# Interface chemistry of a minibinder against an organic solvent tolerance-like protein

The target is a bacterial organic solvent tolerance-like N-terminal domain-containing protein. Its site consists mainly of β-strands, which offer a backbone edge for pairing and an adjoining surface of side chains.

Target sequence: MKNYLLIFALGLMVLTSKVFAQSASLSLSGESHDINLPVEITANSLSINQSSNSAIFEGTAYVGQGSLRLSADKIVVSYDQETGKVTSIEATGKVIFTNGEDVAEAESAIYKIDTGLLKMSGNVLLVQGKSTISGNYLDMNILENIASLTGNVKTTLAPN

Starting minibinder, 63 residues: QSARFRIIIVNDDDDDADDAFRTLMSAAQSKGMQEALEEAAKLDDGEVTIRVENGKVTVTVSN

All structures and binding outcomes described here come from computation rather than experiment.

Initially, the binder's first strand pairs with target Val39, Ile41 and Ala43, while its first helix lies against target Ile48, Tyr79 and Val86. Each mutant derives from the running best, beginning with this design. Target residues are identified as such; all others belong to the binder.

## The paired strand and the following loop

Mutant 1 has threonine in place of Arg4 and tryptophan in place of Val10. If these replacements were made, binding would probably be compromised. Arg4 hydrogen-bonds to target Thr42 and Asn44 and to the target backbone at Gly59 and Thr60, whereas Val10 has no consistent partner. The mutant cannot be placed reliably on the target, perhaps because threonine is too short to span that polar network.

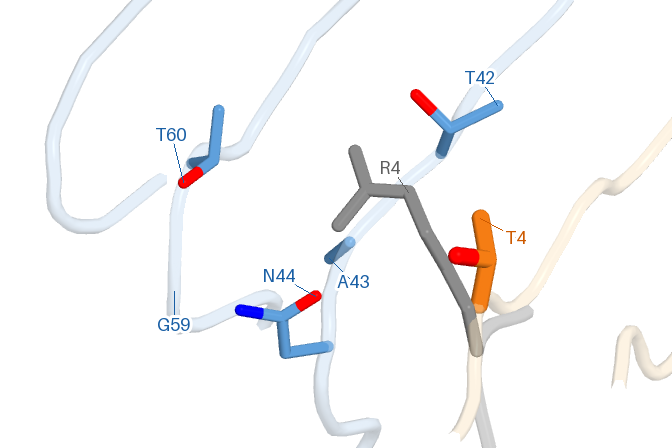
Threonine in place of Arg4 near target Thr42, Asn44 and Thr60, with the old side chain gray, the new one orange and target residues blue. Throughout, dashed lines are the polar contacts of just the one model drawn; some don't hold up in repeat predictions, and the text doesn't count them.

Mutant 2, with serine in place of both Arg4 and Asn11, is predicted to have lower affinity than the running best. It removes the same arginine, together with a loop side chain that rests against target Lys2. Again no dependable binding arrangement emerges, and the two effects cannot be separated.

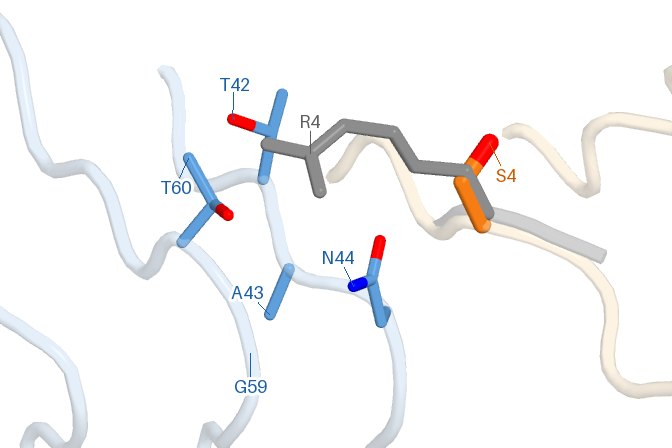
Serine in place of Arg4, beside target Thr42, Asn44 and Gly59.

Mutant 3, with only glutamine in place of Arg4, is modelled to engage the target less strongly than the running best. This replacement alone leaves the binder's position uncertain. Glutamine can form hydrogen bonds, so the result suggests that arginine's longer reach or its guanidinium group, with several donors, matters here.

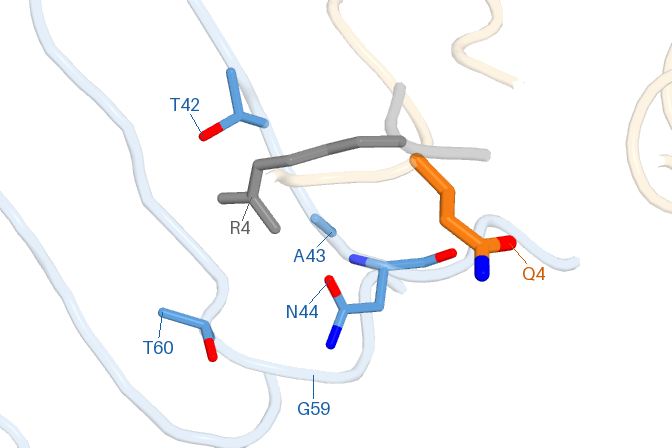
Glutamine in place of Arg4, beside target Thr42, Asn44 and Thr60.

Mutant 4 has proline in place of Asn11 and glycine in place of Asp18. With these replacements, binding would probably be about the same. Pro11 only grazes target Asn36, Leu37 and Pro38, and Gly18 gives up a salt bridge to target Lys85. Either that bridge contributes little or the replacements offset each other. The starting design remains the running best.

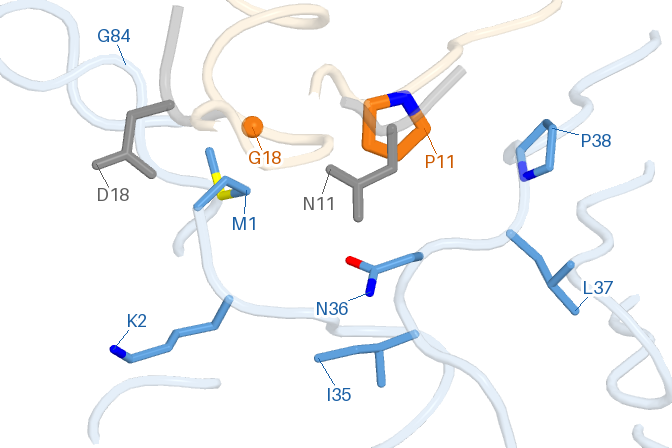
Glycine in place of Asp18 and proline in place of Asn11, with target Ile35 to Pro38 and Gly84.

## The helix against the sheet

Mutant 5, with phenylalanine in place of Leu24 and methionine in place of Ala28, is predicted to have much higher affinity than the running best. Leu24 has no persistent contact and Ala28 merely brushes target Leu46. Phe24 now lies against target Leu46 and Phe57, and Met28 against target Leu46 and Ile48. The larger side chains probably fill space between the helix and this hydrophobic patch. Both are carried forward.

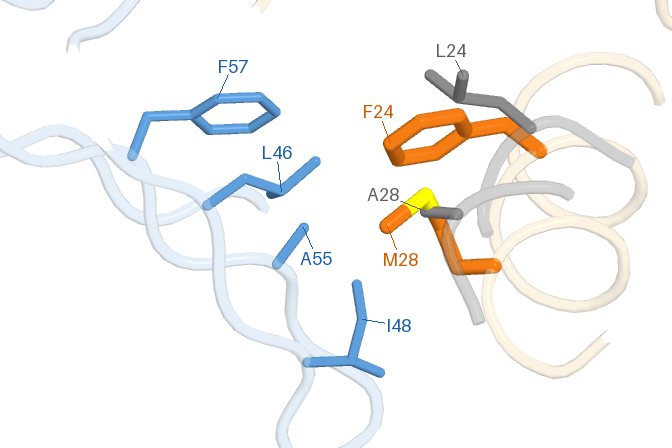
Methionine in place of Ala28 and phenylalanine in place of Leu24, with target Leu46, Ile48 and Phe57.

Mutant 6, with glutamate in place of Asp14 and valine in place of Phe24, is expected to engage the target far less strongly than the running best. Position 14 has no stable target contact in either form, while Val24 loses the ring's contacts with target Leu46 and Phe57. That loss is the likelier cause, since valine is both short and poorly suited to helices.

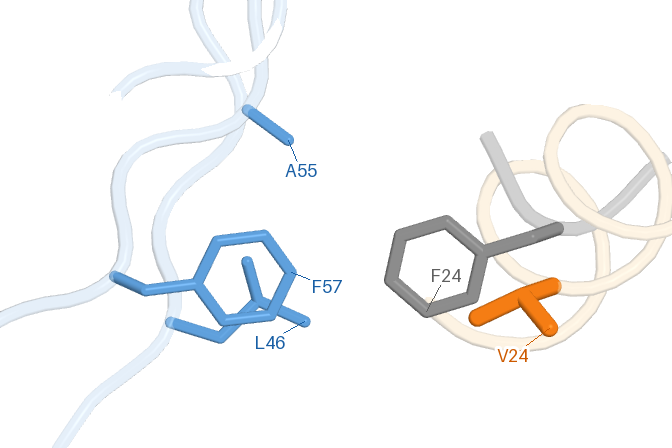
Valine in place of Phe24, with target Leu46, Ala55 and Phe57.

Mutant 7 has phenylalanine in place of Arg22 and leucine in place of Met25. If these replacements were made, binding would probably be severely compromised. Arg22 touches target Tyr79 and Gly84 and hydrogen-bonds to the target backbone at Gln81 and Glu82; Met25 sits among target Ile48, Ser54, Ala55 and Tyr79. The mutant yields no trustworthy complex, so lost hydrogen bonds and poor steric fit both remain possible explanations.

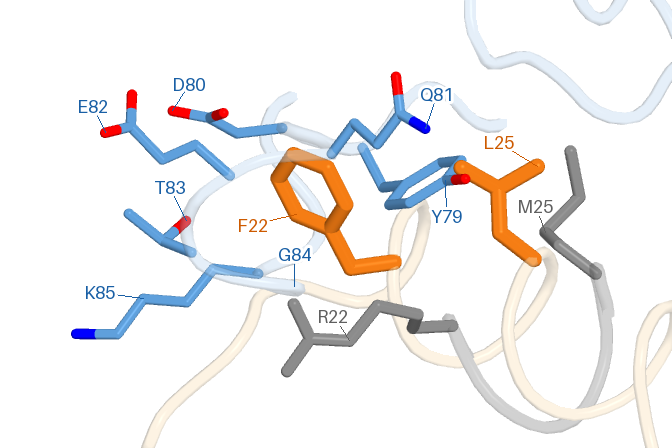
Leucine in place of Met25 and phenylalanine in place of Arg22, laid onto the earlier design's pose beside target Tyr79 to Lys85.

## The strand ends and the start of the helix

Mutant 8, with leucine in place of Ile9 and proline in place of Asn11, is predicted to have higher affinity than the running best. Leu9 preserves the backbone pairing with target Val39. Pro11 gives up a hydrogen bond to the backbone of target Ile35 and settles against target Asn36 and Leu37, while Asp16 gains a salt bridge to target Lys85. Proline may steady the loop, although its contribution is not isolated. Both replacements are retained.

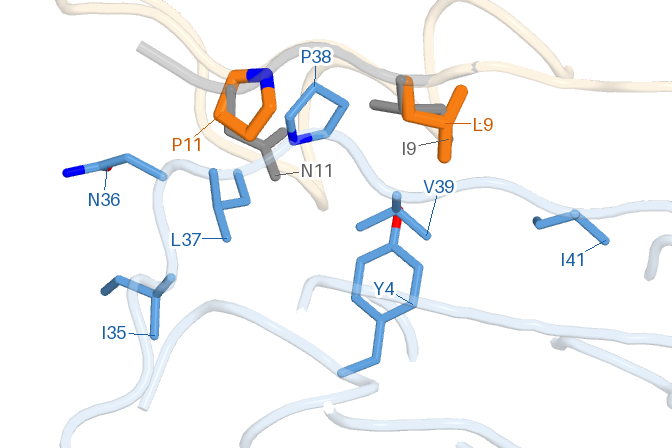
Proline in place of Asn11 and leucine in place of Ile9, with target Ile35 to Val39 and Ile41.

Mutant 9, with tryptophan in place of Ala3 and valine in place of Phe5, is modelled to engage the target less strongly than the running best. Ala3 fits against target Thr42 and Ala43, whereas Trp3 only skims the surface. Val5 keeps the backbone bond to target Ala43 and contact with target Leu46, but loses target Ser45. Phe24 also parts from target Phe57, suggesting that the disturbance spreads to the helix.

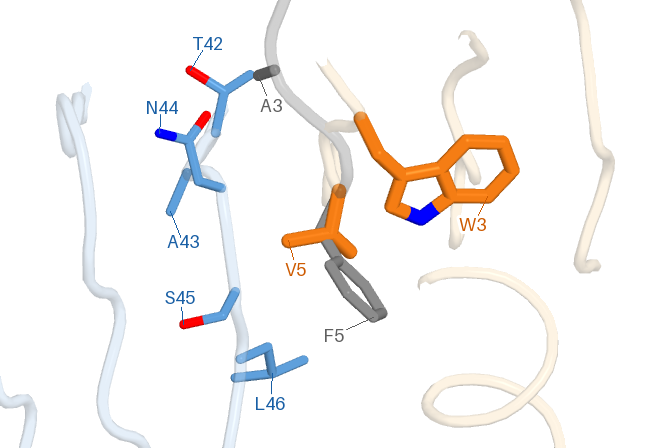
Valine in place of Phe5 and tryptophan in place of Ala3, along target Thr42 to Leu46.

Mutant 10 has tryptophan in place of Asp18. If this replacement were made, binding would probably be improved. Asp18 touches target Tyr4, Lys85 and Val86, hydrogen-bonding to the last one's backbone. Trp18 reaches among target Val39, Ile41, Val63, Val86, Ile89 and Ile113 and hydrogen-bonds to target Gln65. Burying the indole in this nonpolar pocket apparently outweighs the loss of Asp16's salt bridge. Trp18 joins the running best.

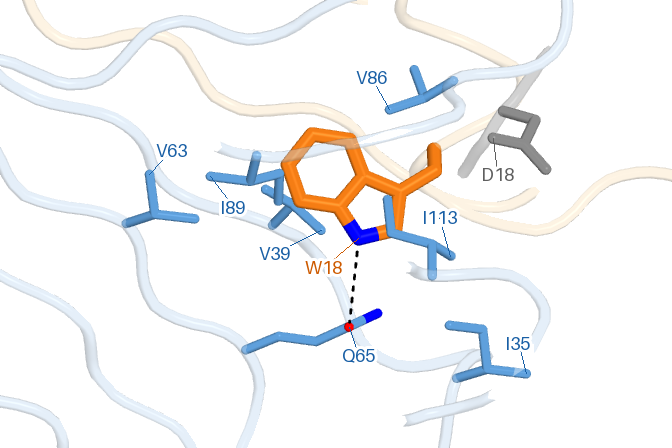
Tryptophan in place of Asp18, with target Val39, Val63, Gln65, Val86, Ile89 and Ile113.

Mutant 11, with histidine in place of Phe5 and threonine in place of Pro11, is predicted to have much lower affinity than the running best. Phe5 covers target Ser45 and Leu46, and Pro11 lies along target Asn36 to Pro38. The mutant has no well-defined position on the target. Added polarity at either end of the strand, or a looser loop, could be responsible.

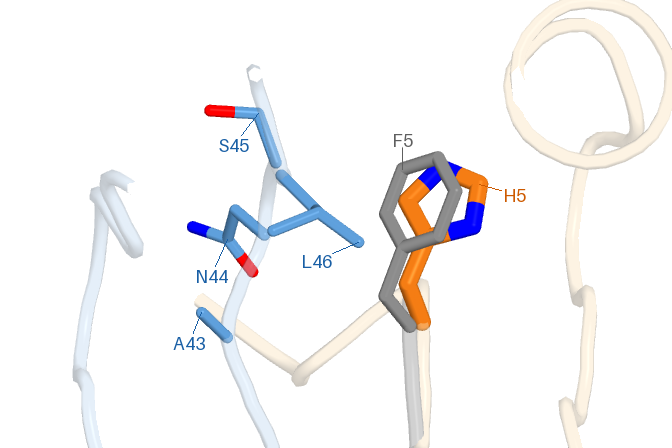
Histidine in place of Phe5, beside target Ala43 to Leu46.

Mutant 12, with phenylalanine in place of Pro11, is expected to engage the target far less strongly than the running best. Phe11 maintains none of proline's contacts with target Asn36, Leu37 and Pro38, and Trp18 loses its hydrogen bond to target Gln65. Proline's compact shape and constrained backbone therefore seem more useful here than hydrophobic bulk.

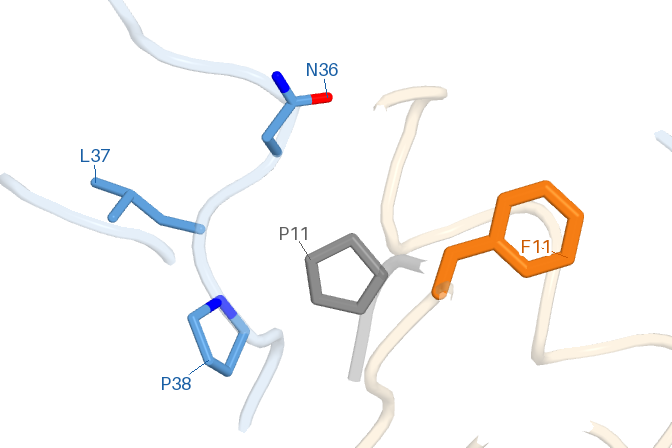
Phenylalanine in place of Pro11, with target Asn36, Leu37 and Pro38.

Mutant 13 has histidine in place of Ile7, valine in place of Pro11 and phenylalanine in place of Asp16. With these replacements, binding would probably be greatly weakened. Ile7 pairs with target Ile41 and touches target Phe57, while Pro11 and Asp16 meet the target loop from Ile35 to Pro38. No reliable complex results. A polar imidazole may suit the hydrophobic centre poorly, but the loop replacements could also explain the result.

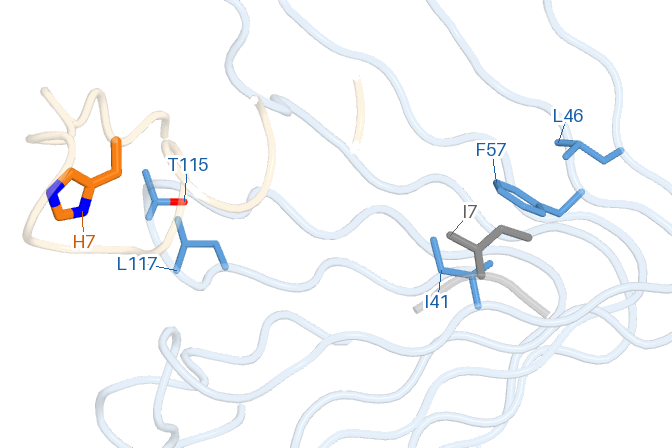
Histidine in place of Ile7, laid onto the earlier design's pose near target Ile41, Leu46 and Phe57.

## The helix face and its neighbours

Mutant 14, with isoleucine in place of Met25, is predicted to roughly preserve the affinity of the running best. Ile25 retains target Ile48 and Tyr79 but loses target Ser54, so another sizeable nonpolar side chain appears adequate. Trp18's hydrogen bond to target Gln65 also disappears without evident cost. The running best keeps Met25.

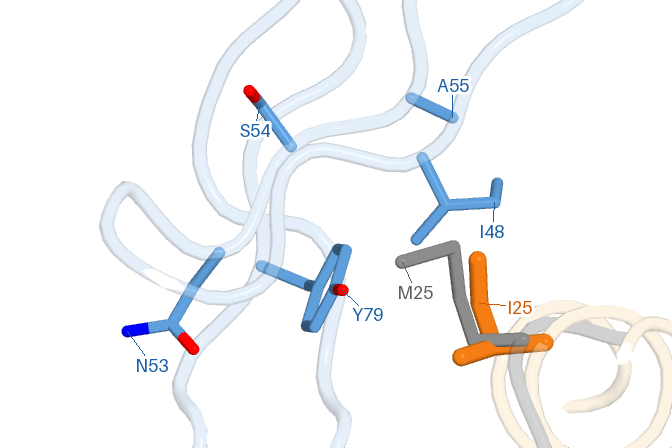
Isoleucine in place of Met25, with target Ile48, Ser54 and Tyr79.

Mutant 15, with proline in place of both Asp16 and Arg22 and lysine in place of Thr60, is modelled to engage the target more strongly than the running best. Pro16 stays against target Ile35, Pro22 adds target Tyr79 to the existing contact with target Gly84, and position 60 still has no regular partner. Trp18 gains target Val77, and Met25 gains target Asn53 and Ala55. Proline usually disrupts helices, but here the prolines may adjust how the helix sits. All three replacements are carried forward.

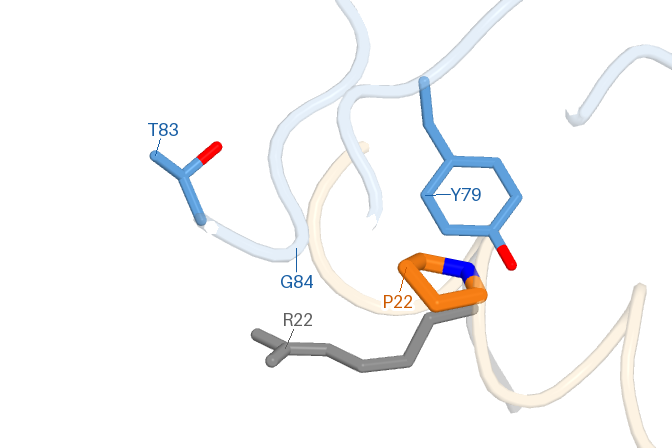
Proline in place of Arg22, with target Tyr79, Thr83 and Gly84.

Mutant 16 has valine in place of both Arg4 and Ile7, and serine in place of Met25. If these replacements were made, binding would probably be compromised. Val4 lacks arginine's hydrogen bonds, and Val7 keeps its backbone pairing but no longer reaches target Phe57. Ser25 hydrogen-bonds to target Tyr79 while giving up methionine's other contacts. Each side chain is shorter, and any of them may contribute to the decline.

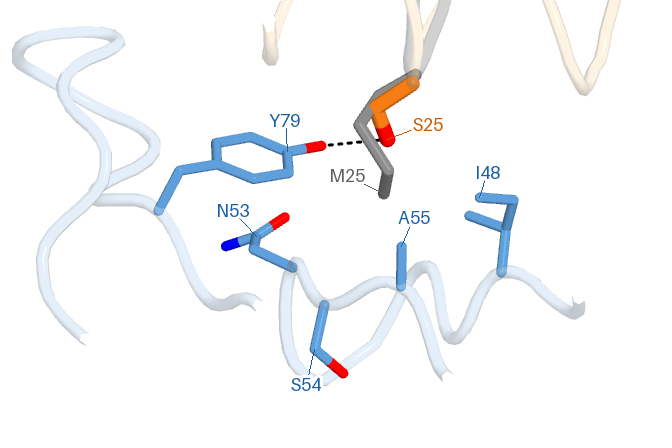
Serine in place of Met25, with target Ile48, Ala55 and Tyr79.

Mutant 17, with isoleucine in place of Trp18 and lysine in place of Gln29, is predicted to have lower affinity than the running best. Of the pocket around tryptophan, Ile18 reaches only target Val86, whereas Lys29 preserves the contact with target Gln50. Phe24 also loses target Phe57, and Met28 loses target Leu46. An underfilled pocket is the more plausible cause, although the added charge is not tested separately.

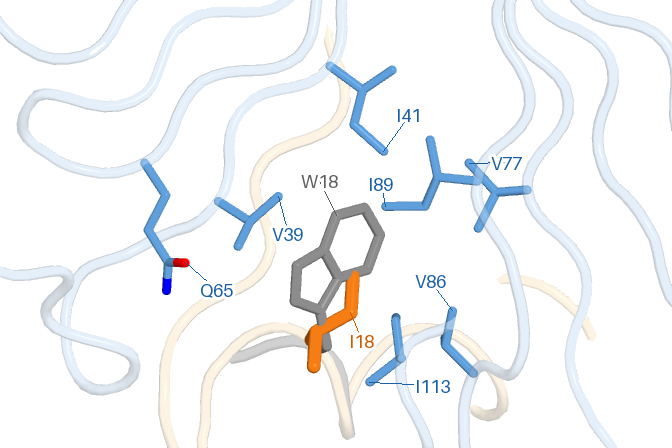
Isoleucine in place of Trp18, with target Val39, Ile41, Val86 and Ile113.

## The whole interface

Mutant 15 is the best design overall and is predicted to bind far better than the starting design. It differs by Leu9, Pro11, Pro16, Trp18, Pro22, Phe24, Met28 and Lys60.

Final sequence: QSARFRIILVPDDDDPAWDAFPTFMSAMQSKGMQEALEEAAKLDDGEVTIRVENGKVTVKVSN

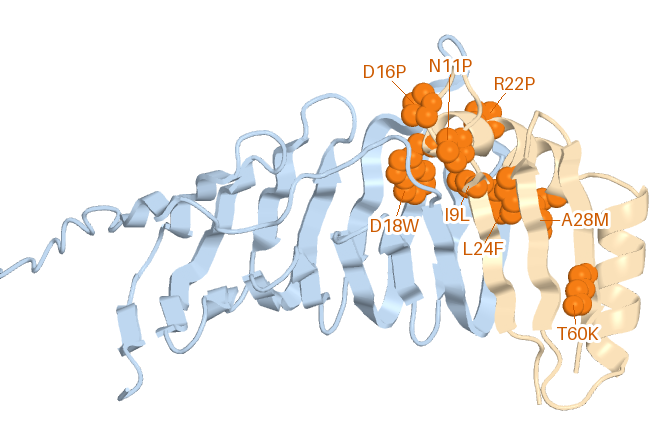
The final complex, with the target pale blue, the binder pale orange and side chains that differ from the start as orange spheres.

The predictions favor a binder that pairs a strand with target Val39, Ile41 and Ala43 and covers the adjoining hydrophobic surface with a helix. On the strand, they favor arginine at position 4 for hydrogen bonds to target Thr42, Asn44 and Thr60, and, less certainly, the nonpolar Phe5 and Ile7. A compact proline at position 11 suits the neighbouring target loop.

On the helix, the predictions favor tryptophan at position 18 to fill the aliphatic pocket, Phe24 together with Met28 over target Leu46, Ile48 and Phe57, and methionine or isoleucine at position 25. Pro16 and Pro22 are supported only as part of a combination, and the hydrogen bond to target Gln65 appears dispensable. The predictions argue against shortening Arg4 or placing a bulky aromatic ring at position 11. On the evidence of combined replacements, they also discourage histidine at positions 5 and 7 and markedly smaller side chains at positions 18, 24 and 25.